Changing a nanobody against a Gnk2-homologous domain-containing protein

The target was a Gnk2-homologous domain-containing protein from Amygdaloideae: MFYMWNVQEVDDPMPFNAKVKELLSGLSTKASSNPKFYATGELELSSSETLYALTQCTWDLSSSNCKKCLDNAISELPNCCDAKRGGRVVGGSCNFRYELYPIVDP

The starting nanobody, numbered sequentially along its chain: EVQLVESGGGLVQAGGSLGLSCSASGLTSSILAMGWYRQAPGKQREFVARINRDGDTMYADTVKGRFTISRDNAKNTVYLQMNSLKPEDTAVYYCSSGTRSQKEYWGQGTLVTVSS

Folding the sequences together gives this model.
Amino acid sequence: MFYMWNVQEVDDPMPFNAKVKELLSGLSTKASSNPKFYATGELELSSSETLYALTQCTWDLSSSNCKKCLDNAISELPNCCDAKRGGRVVGGSCNFRYELYPIVDP
Amino acid sequence: EVQLVESGGGLVQAGGSLGLSCSASGLTSSILAMGWYRQAPGKQREFVARINRDGDTMYADTVKGRFTISRDNAKNTVYLQMNSLKPEDTAVYYCSSGTRSQKEYWGQGTLVTVSS
Repeated sequence: MFYMWNVQEVDDPMPFNAKVKELLSGLSTKASSNPKFYATGELELSSSETLYALTQCTWDLSSSNCKKCLDNAISELPNCCDAKRGGRVVGGSCNFRYELYPIVDP
Repeated sequence: EVQLVESGGGLVQAGGSLGLSCSASGLTSSILAMGWYRQAPGKQREFVARINRDGDTMYADTVKGRFTISRDNAKNTVYLQMNSLKPEDTAVYYCSSGTRSQKEYWGQGTLVTVSS
């Protein structure tokens, strides 16, 4: 697994990390049932900040294995991206990304 | 590069059956999954079915129980058996394939017309 992160941190890590996990976990389910194994979403954090994320699996996985791959990648958040304003975990068969700005070209 | 060629389209009566096939050529080792989409006149292209190299399948709800996708890995060919056909199944059926980078390849399509 490869990690990438924004070196900038949030001021209040506990609520932020929970929101990141919440959004990504929902997208894990959506991607695994989507015919393209891809999902994007957003979660409003405040009146001025929105969390944006995506999840993807390669097409050689079953739906259940896509879900497992993404959930395992999401479990790496404490090691990758604790309190970071952006992060990405890249595995061989799945990946996710989150940012505090829209992801236009994943 | 991957090239996809569909065959088997035609006219069939409602309640009838029809089989489609799609053969892949070129860089077929890069293909992770193959499948079918369809586009009815005036509508957006919609997902029908997909199968990966291990035989795992996915179907649109509108075709579950009526359509079956299968594959011959040695021939890089997928098949779509369509049973209990309805006029709503009338569409151009496109074969699709995808690679690890999620690049998609498409066939030219084959017309299926289901008459009442």

Every structure and outcome here reflects a computed view of the interface rather than a laboratory measurement.

Predicted affinity for the A33->I variant went up. In the binder's CDR1, alanine had rested against target W59, and isoleucine kept that partner, probably covering more of the indole ring with its larger hydrophobic side chain. Binder Q102 also settled against W59 and binder M58 reached target S33, while binder N52 lost its packing against target D60. This variant became the working design.

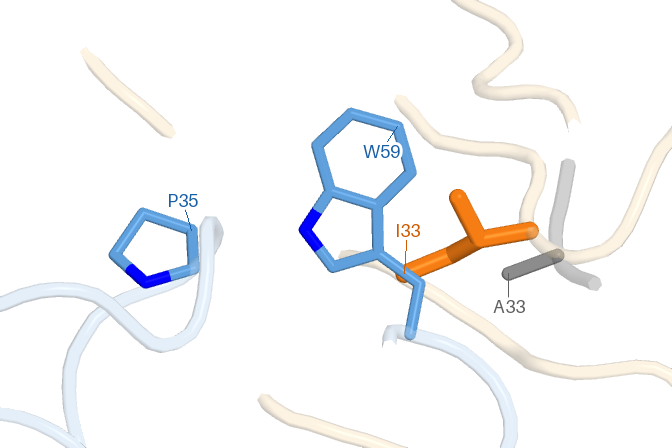
A33->I beside target P35 and W59, with the old side chain gray, the new one orange and target residues blue. Throughout, dashed lines are the polar contacts of just the one model drawn; the discussion ignores those that don't recur across predictions.

For N52->P + G98->A, the predicted consequence for complex formation was a large loss. N52 in CDR2 had hydrogen-bonded to the backbone of target D60, and G98 in CDR3 had grazed target W59. The variant could not be placed reliably on the target. Proline cannot donate a hydrogen bond and alanine needs more room than glycine, so either change could have been responsible.

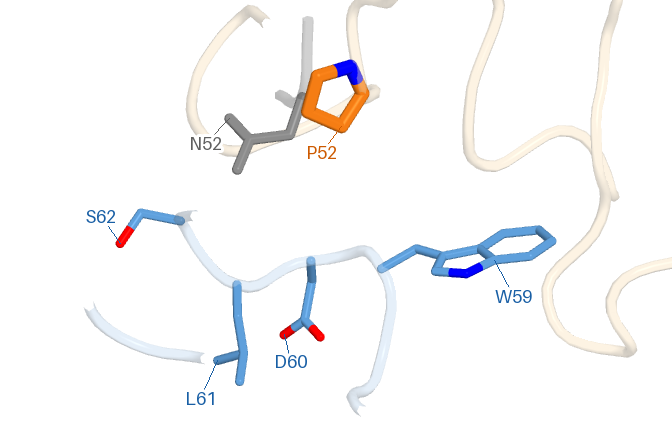
N52->P with target W59, D60, L61 and S62.

G98->D greatly weakened modelled binding. No dependable complex emerged to show why, but a charged side chain may have been hard to accommodate at the edge of target W59, or CDR3 may have needed glycine's backbone freedom.

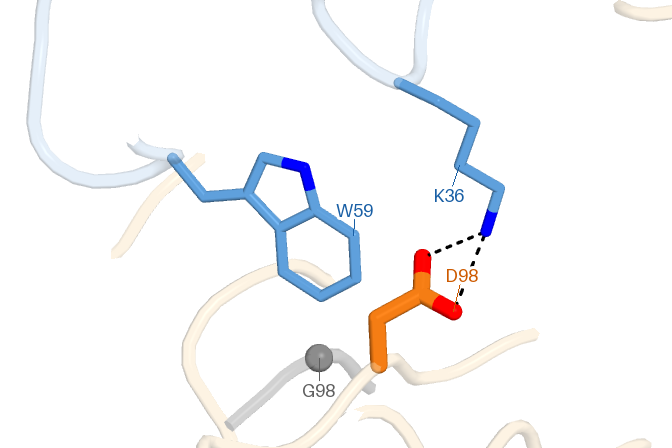
G98->D with target K36 and W59.

The M58->F variant was set against the working design, and its predicted binding was far inferior. This CDR2 methionine had lain along target S33, N34, P35 and F37, whereas the variant's position was uncertain. A flexible chain could plausibly follow that surface where a rigid ring could not.

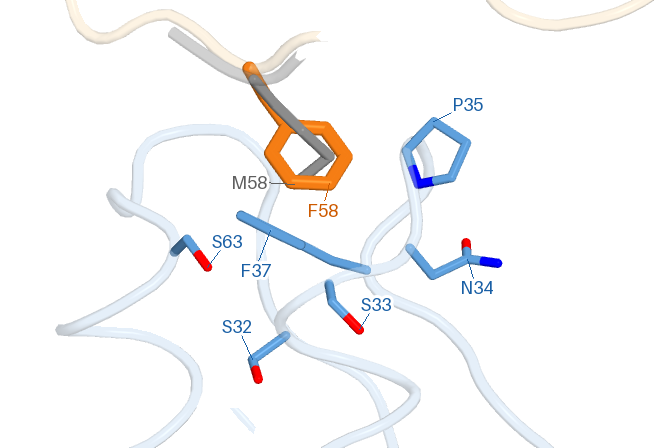
M58->F with target S33, N34, P35 and F37.

I33->M left computed binding essentially unchanged. Methionine leaned on target W59 as isoleucine had, suggesting that the site rewarded hydrophobic bulk beyond alanine without demanding one shape. The working design kept isoleucine.

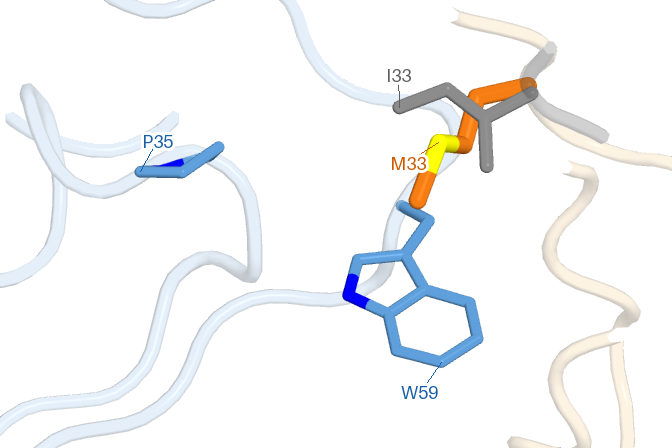
I33->M with target P35 and W59.

Predicted affinity for the R50->K + Q102->Y variant rose. In CDR2, lysine preserved arginine's packing against target P35 and F37 and its hydrogen bond to the P35 backbone, but gave up one to the W59 backbone. In CDR3, glutamine had touched target W59, while tyrosine spread across Q56, C57, T58 and W59. Binder Y37 also met target K36, and binder M58 left target F37. The ring's broader coverage was a plausible source of the gain, though neither change was tested alone. Both were carried forward.

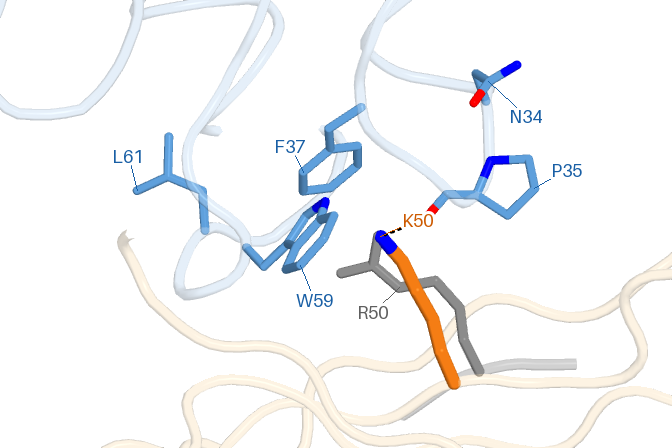
R50->K with target P35, F37 and W59.

L32->Y + M58->N brought a large loss in predicted complex formation. L32 in CDR1 had sat against target W59 and D60, and binder M58 against target S33, N34 and P35. With no trustworthy structure for the pair, the cause stayed open: tyrosine may have crowded its site, or the shorter, polar asparagine may have given up methionine's packing.

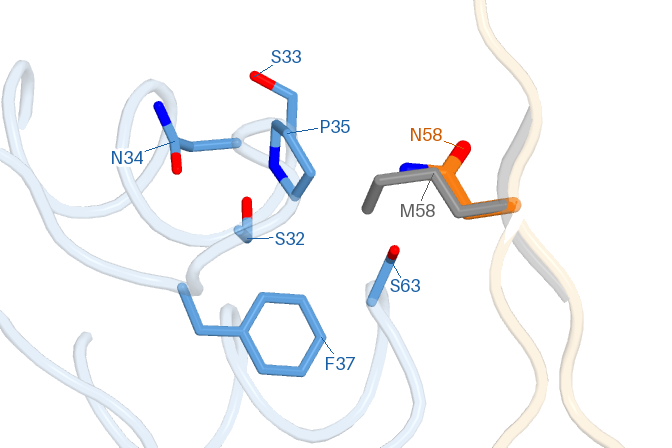
M58->N, laid onto the earlier design's pose, with target S33, N34, P35 and F37.

Y102->V sharply weakened predicted binding. Tyrosine had spanned target Q56 through W59, and with valine the binder found no convincing placement. A short side chain that branches next to the backbone probably could not reach along this stretch.

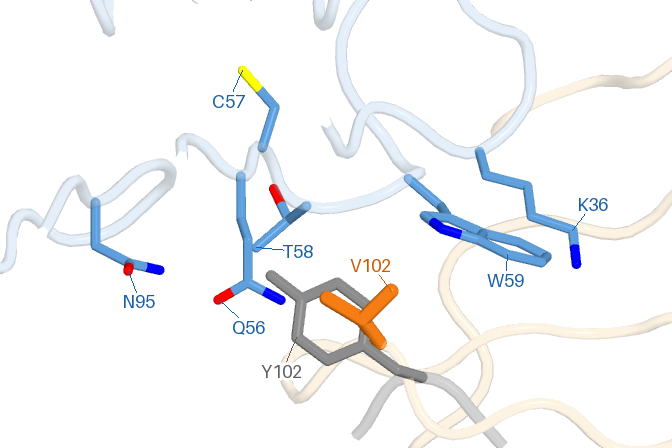
Y102->V with target Q56, C57, T58 and W59.

Compared with the working design, the K103->M variant was far inferior in modelled binding. This CDR3 lysine had only brushed target W59, and the variant gave no reliable complex, so the contacts did not explain the loss.

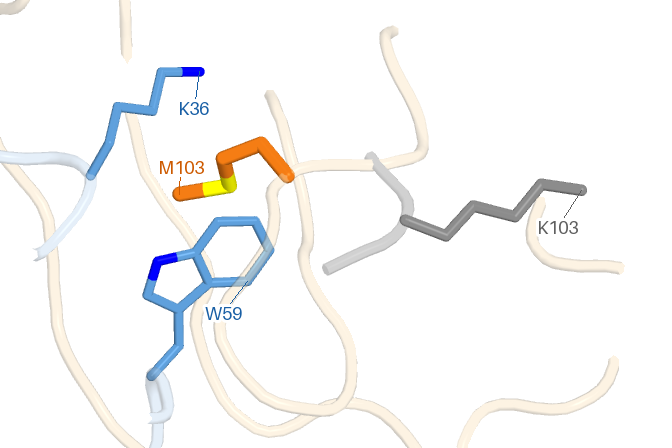
K103->M, overlaid on the earlier design's pose, with target K36 and W59.

N52->K was predicted to weaken binding to the target severely. Asparagine had hydrogen-bonded to the backbone of target D60 and L61, and lysine left the binding arrangement unresolved. Together with the earlier proline variant, this suggested a need for a short polar group at just that distance from the target loop.

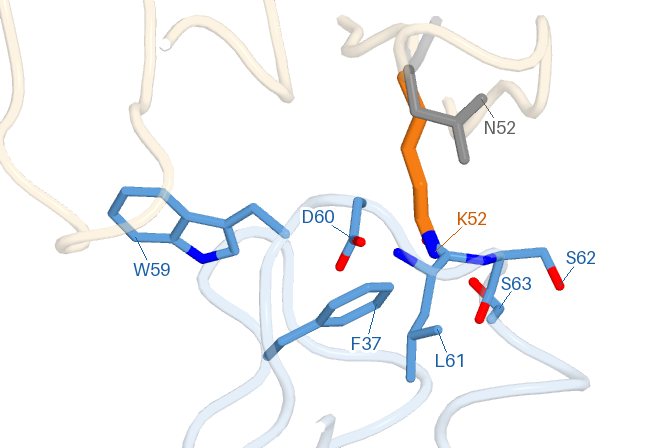
N52->K, laid onto the earlier design's pose, with target D60, L61 and S62.

Predicted affinity for the K103->L variant fell steeply, again without a credible complex. Both hydrophobic replacements had now fared badly despite lysine's marginal contact, so its charge or its influence on the shape of CDR3 may have mattered.

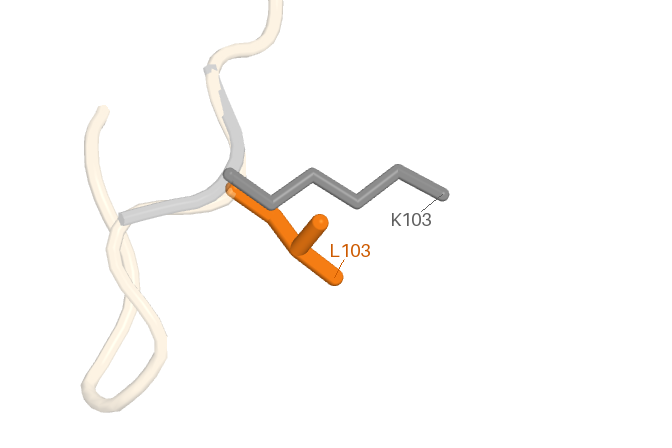
K103->L on the earlier design's pose, with no target residue near enough to draw.

For L32->I + Y102->E, the computed result was a loss in binding. Isoleucine kept leucine's contacts with target W59 and D60, but glutamate held only W59 from tyrosine's stretch. Binder Y37 and E104 stopped packing against target K36, and binder N52 lost its hydrogen bond to target L61. Trading a ring for a carboxylate may have hurt, although isoleucine could have shared the blame.

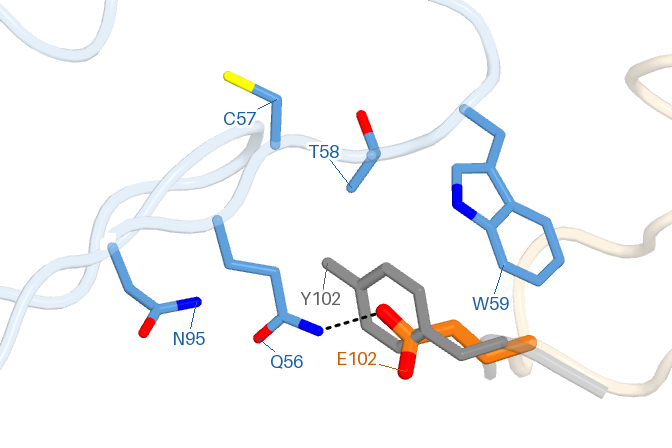
Y102->E with target Q56, C57, T58 and W59.

L32->V + Y102->F improved predicted binding. Valine still met target W59 and D60, and phenylalanine still covered target Q56 through W59, so those contacts did not need tyrosine's hydroxyl. R100 in CDR3 newly lay against target T58 and D60 and hydrogen-bonded to the backbone of target G92. That may have outweighed losing binder N52's bond to target L61 and binder E104's packing against target K36. Neither change could be credited alone, and both entered the working design.

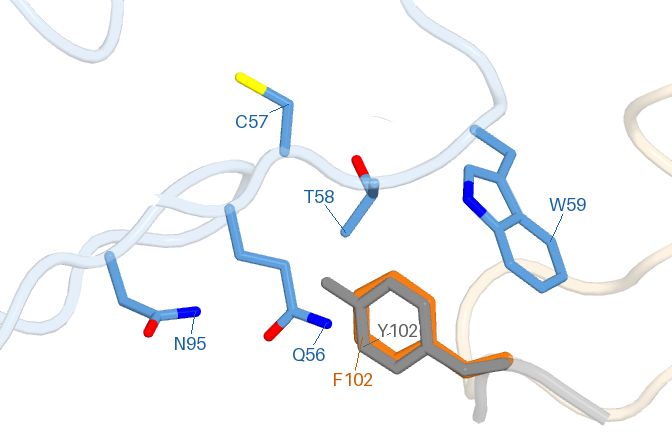
Y102->F with target Q56, C57, T58 and W59.

The R100->S variant was set against this new working design, and its predicted binding was inferior. Besides packing against target T58 and D60, arginine had formed a salt bridge with D60 and hydrogen bonds to S93 and the G92 backbone. Serine merely skimmed T58, apparently lacking the length and charge to do that work.

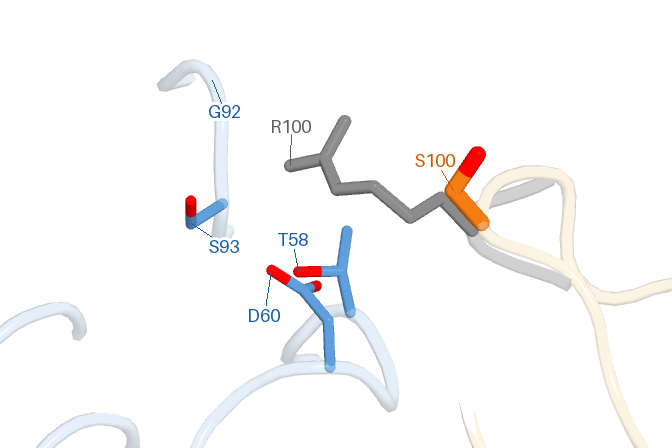
R100->S with target T58, D60, G92 and S93.

I33->L + K50->G weakened modelled binding to the target. Leucine stayed on target W59, but glycine kept none of lysine's hold on target P35 and F37, including the backbone hydrogen bond. Binder N52 regained its bond to target L61. The missing lysine seemed the likelier cause, though the pair was not separated.

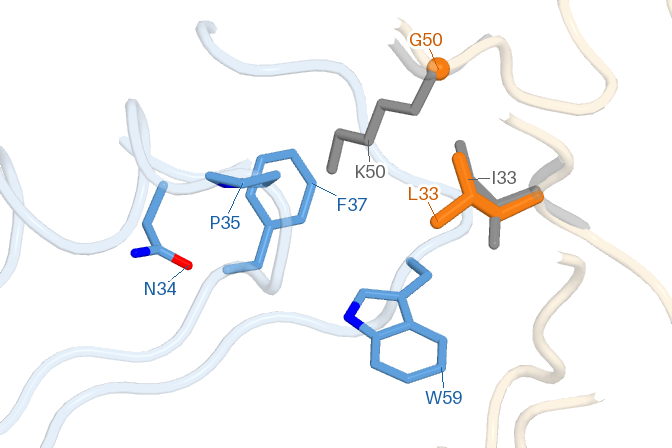
I33->L + K50->G with target P35, F37 and W59.

Predicted affinity for the R100->S + F102->I variant dropped sharply, and its placement on the target was uncertain. Serine alone had cost less, which implicated the removal of phenylalanine from target Q56 through W59. Like valine, isoleucine branches next to the backbone and offers no flat face, which probably suited this surface poorly.

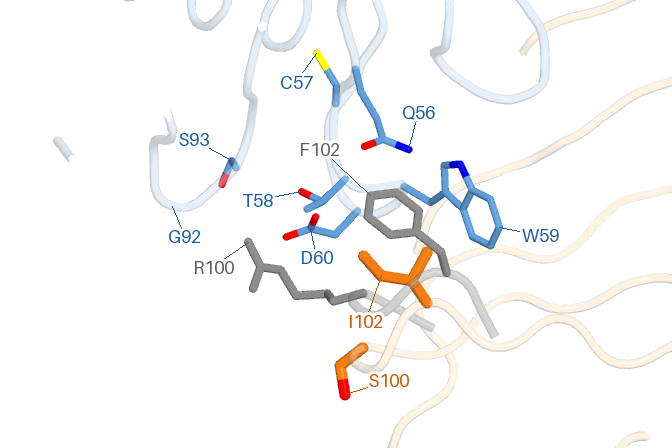
R100->S + F102->I, laid onto the earlier design's pose, with target Q56 through D60, G92 and S93.

V32->I led to a loss in predicted complex formation. Both side chains contacted target W59 and D60, but binder R100 lost its packing against D60 and its hydrogen bond to target S93. The extra carbon may have nudged the arginine aside, so valine stayed.

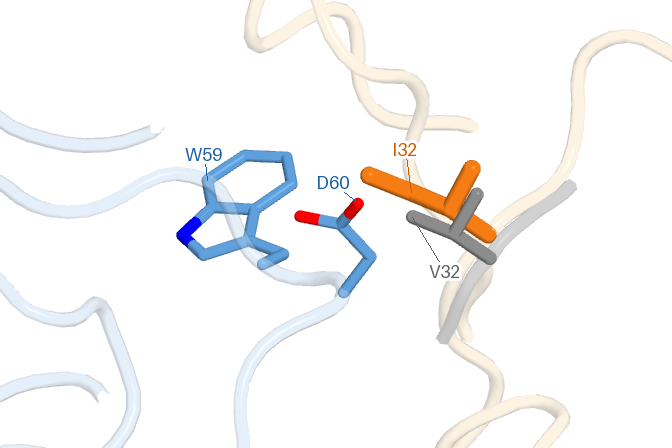
V32->I with target W59 and D60.

The best design overall carried L32->V + A33->I + R50->K + Q102->F, and was predicted to bind far better than the start, with a confidently modelled interface: EVQLVESGGGLVQAGGSLGLSCSASGLTSSIVIMGWYRQAPGKQREFVAKINRDGDTMYADTVKGRFTISRDNAKNTVYLQMNSLKPEDTAVYYCSSGTRSFKEYWGQGTLVTVSS

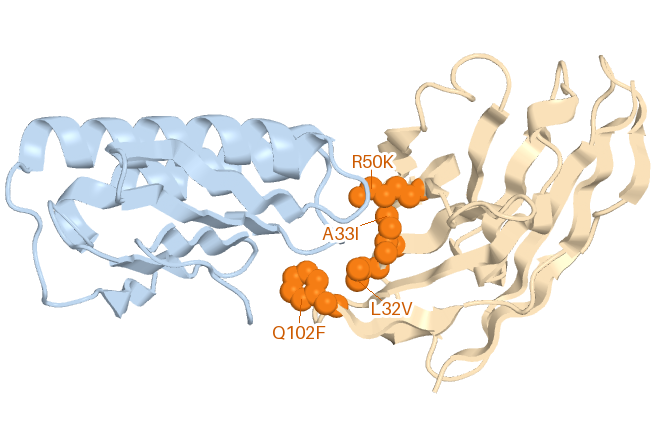
The whole final complex, with the target pale blue, the binder pale orange and side chains that differ from the start as orange spheres.

The predictions favored a binder that surrounded target W59 with hydrophobic side chains: valine rather than isoleucine at 32, isoleucine or methionine at 33, and an aromatic ring at 102 reaching along to target Q56. Around that core, they favored arginine at 100 for target D60, G92 and S93, asparagine at 52 for the D60 backbone, and a long basic residue at 50 and flexible methionine at 58 for the target's P35 loop. Binder Y37, F47, D56 and E104, the last salt-bridged to target K36, also made contacts but were never varied. The predictions argued against valine or isoleucine at binder position 102, serine at 100, lysine at 52, phenylalanine at 58, aspartate at 98 and hydrophobic replacements for K103, even though those last two positions scarcely met the target.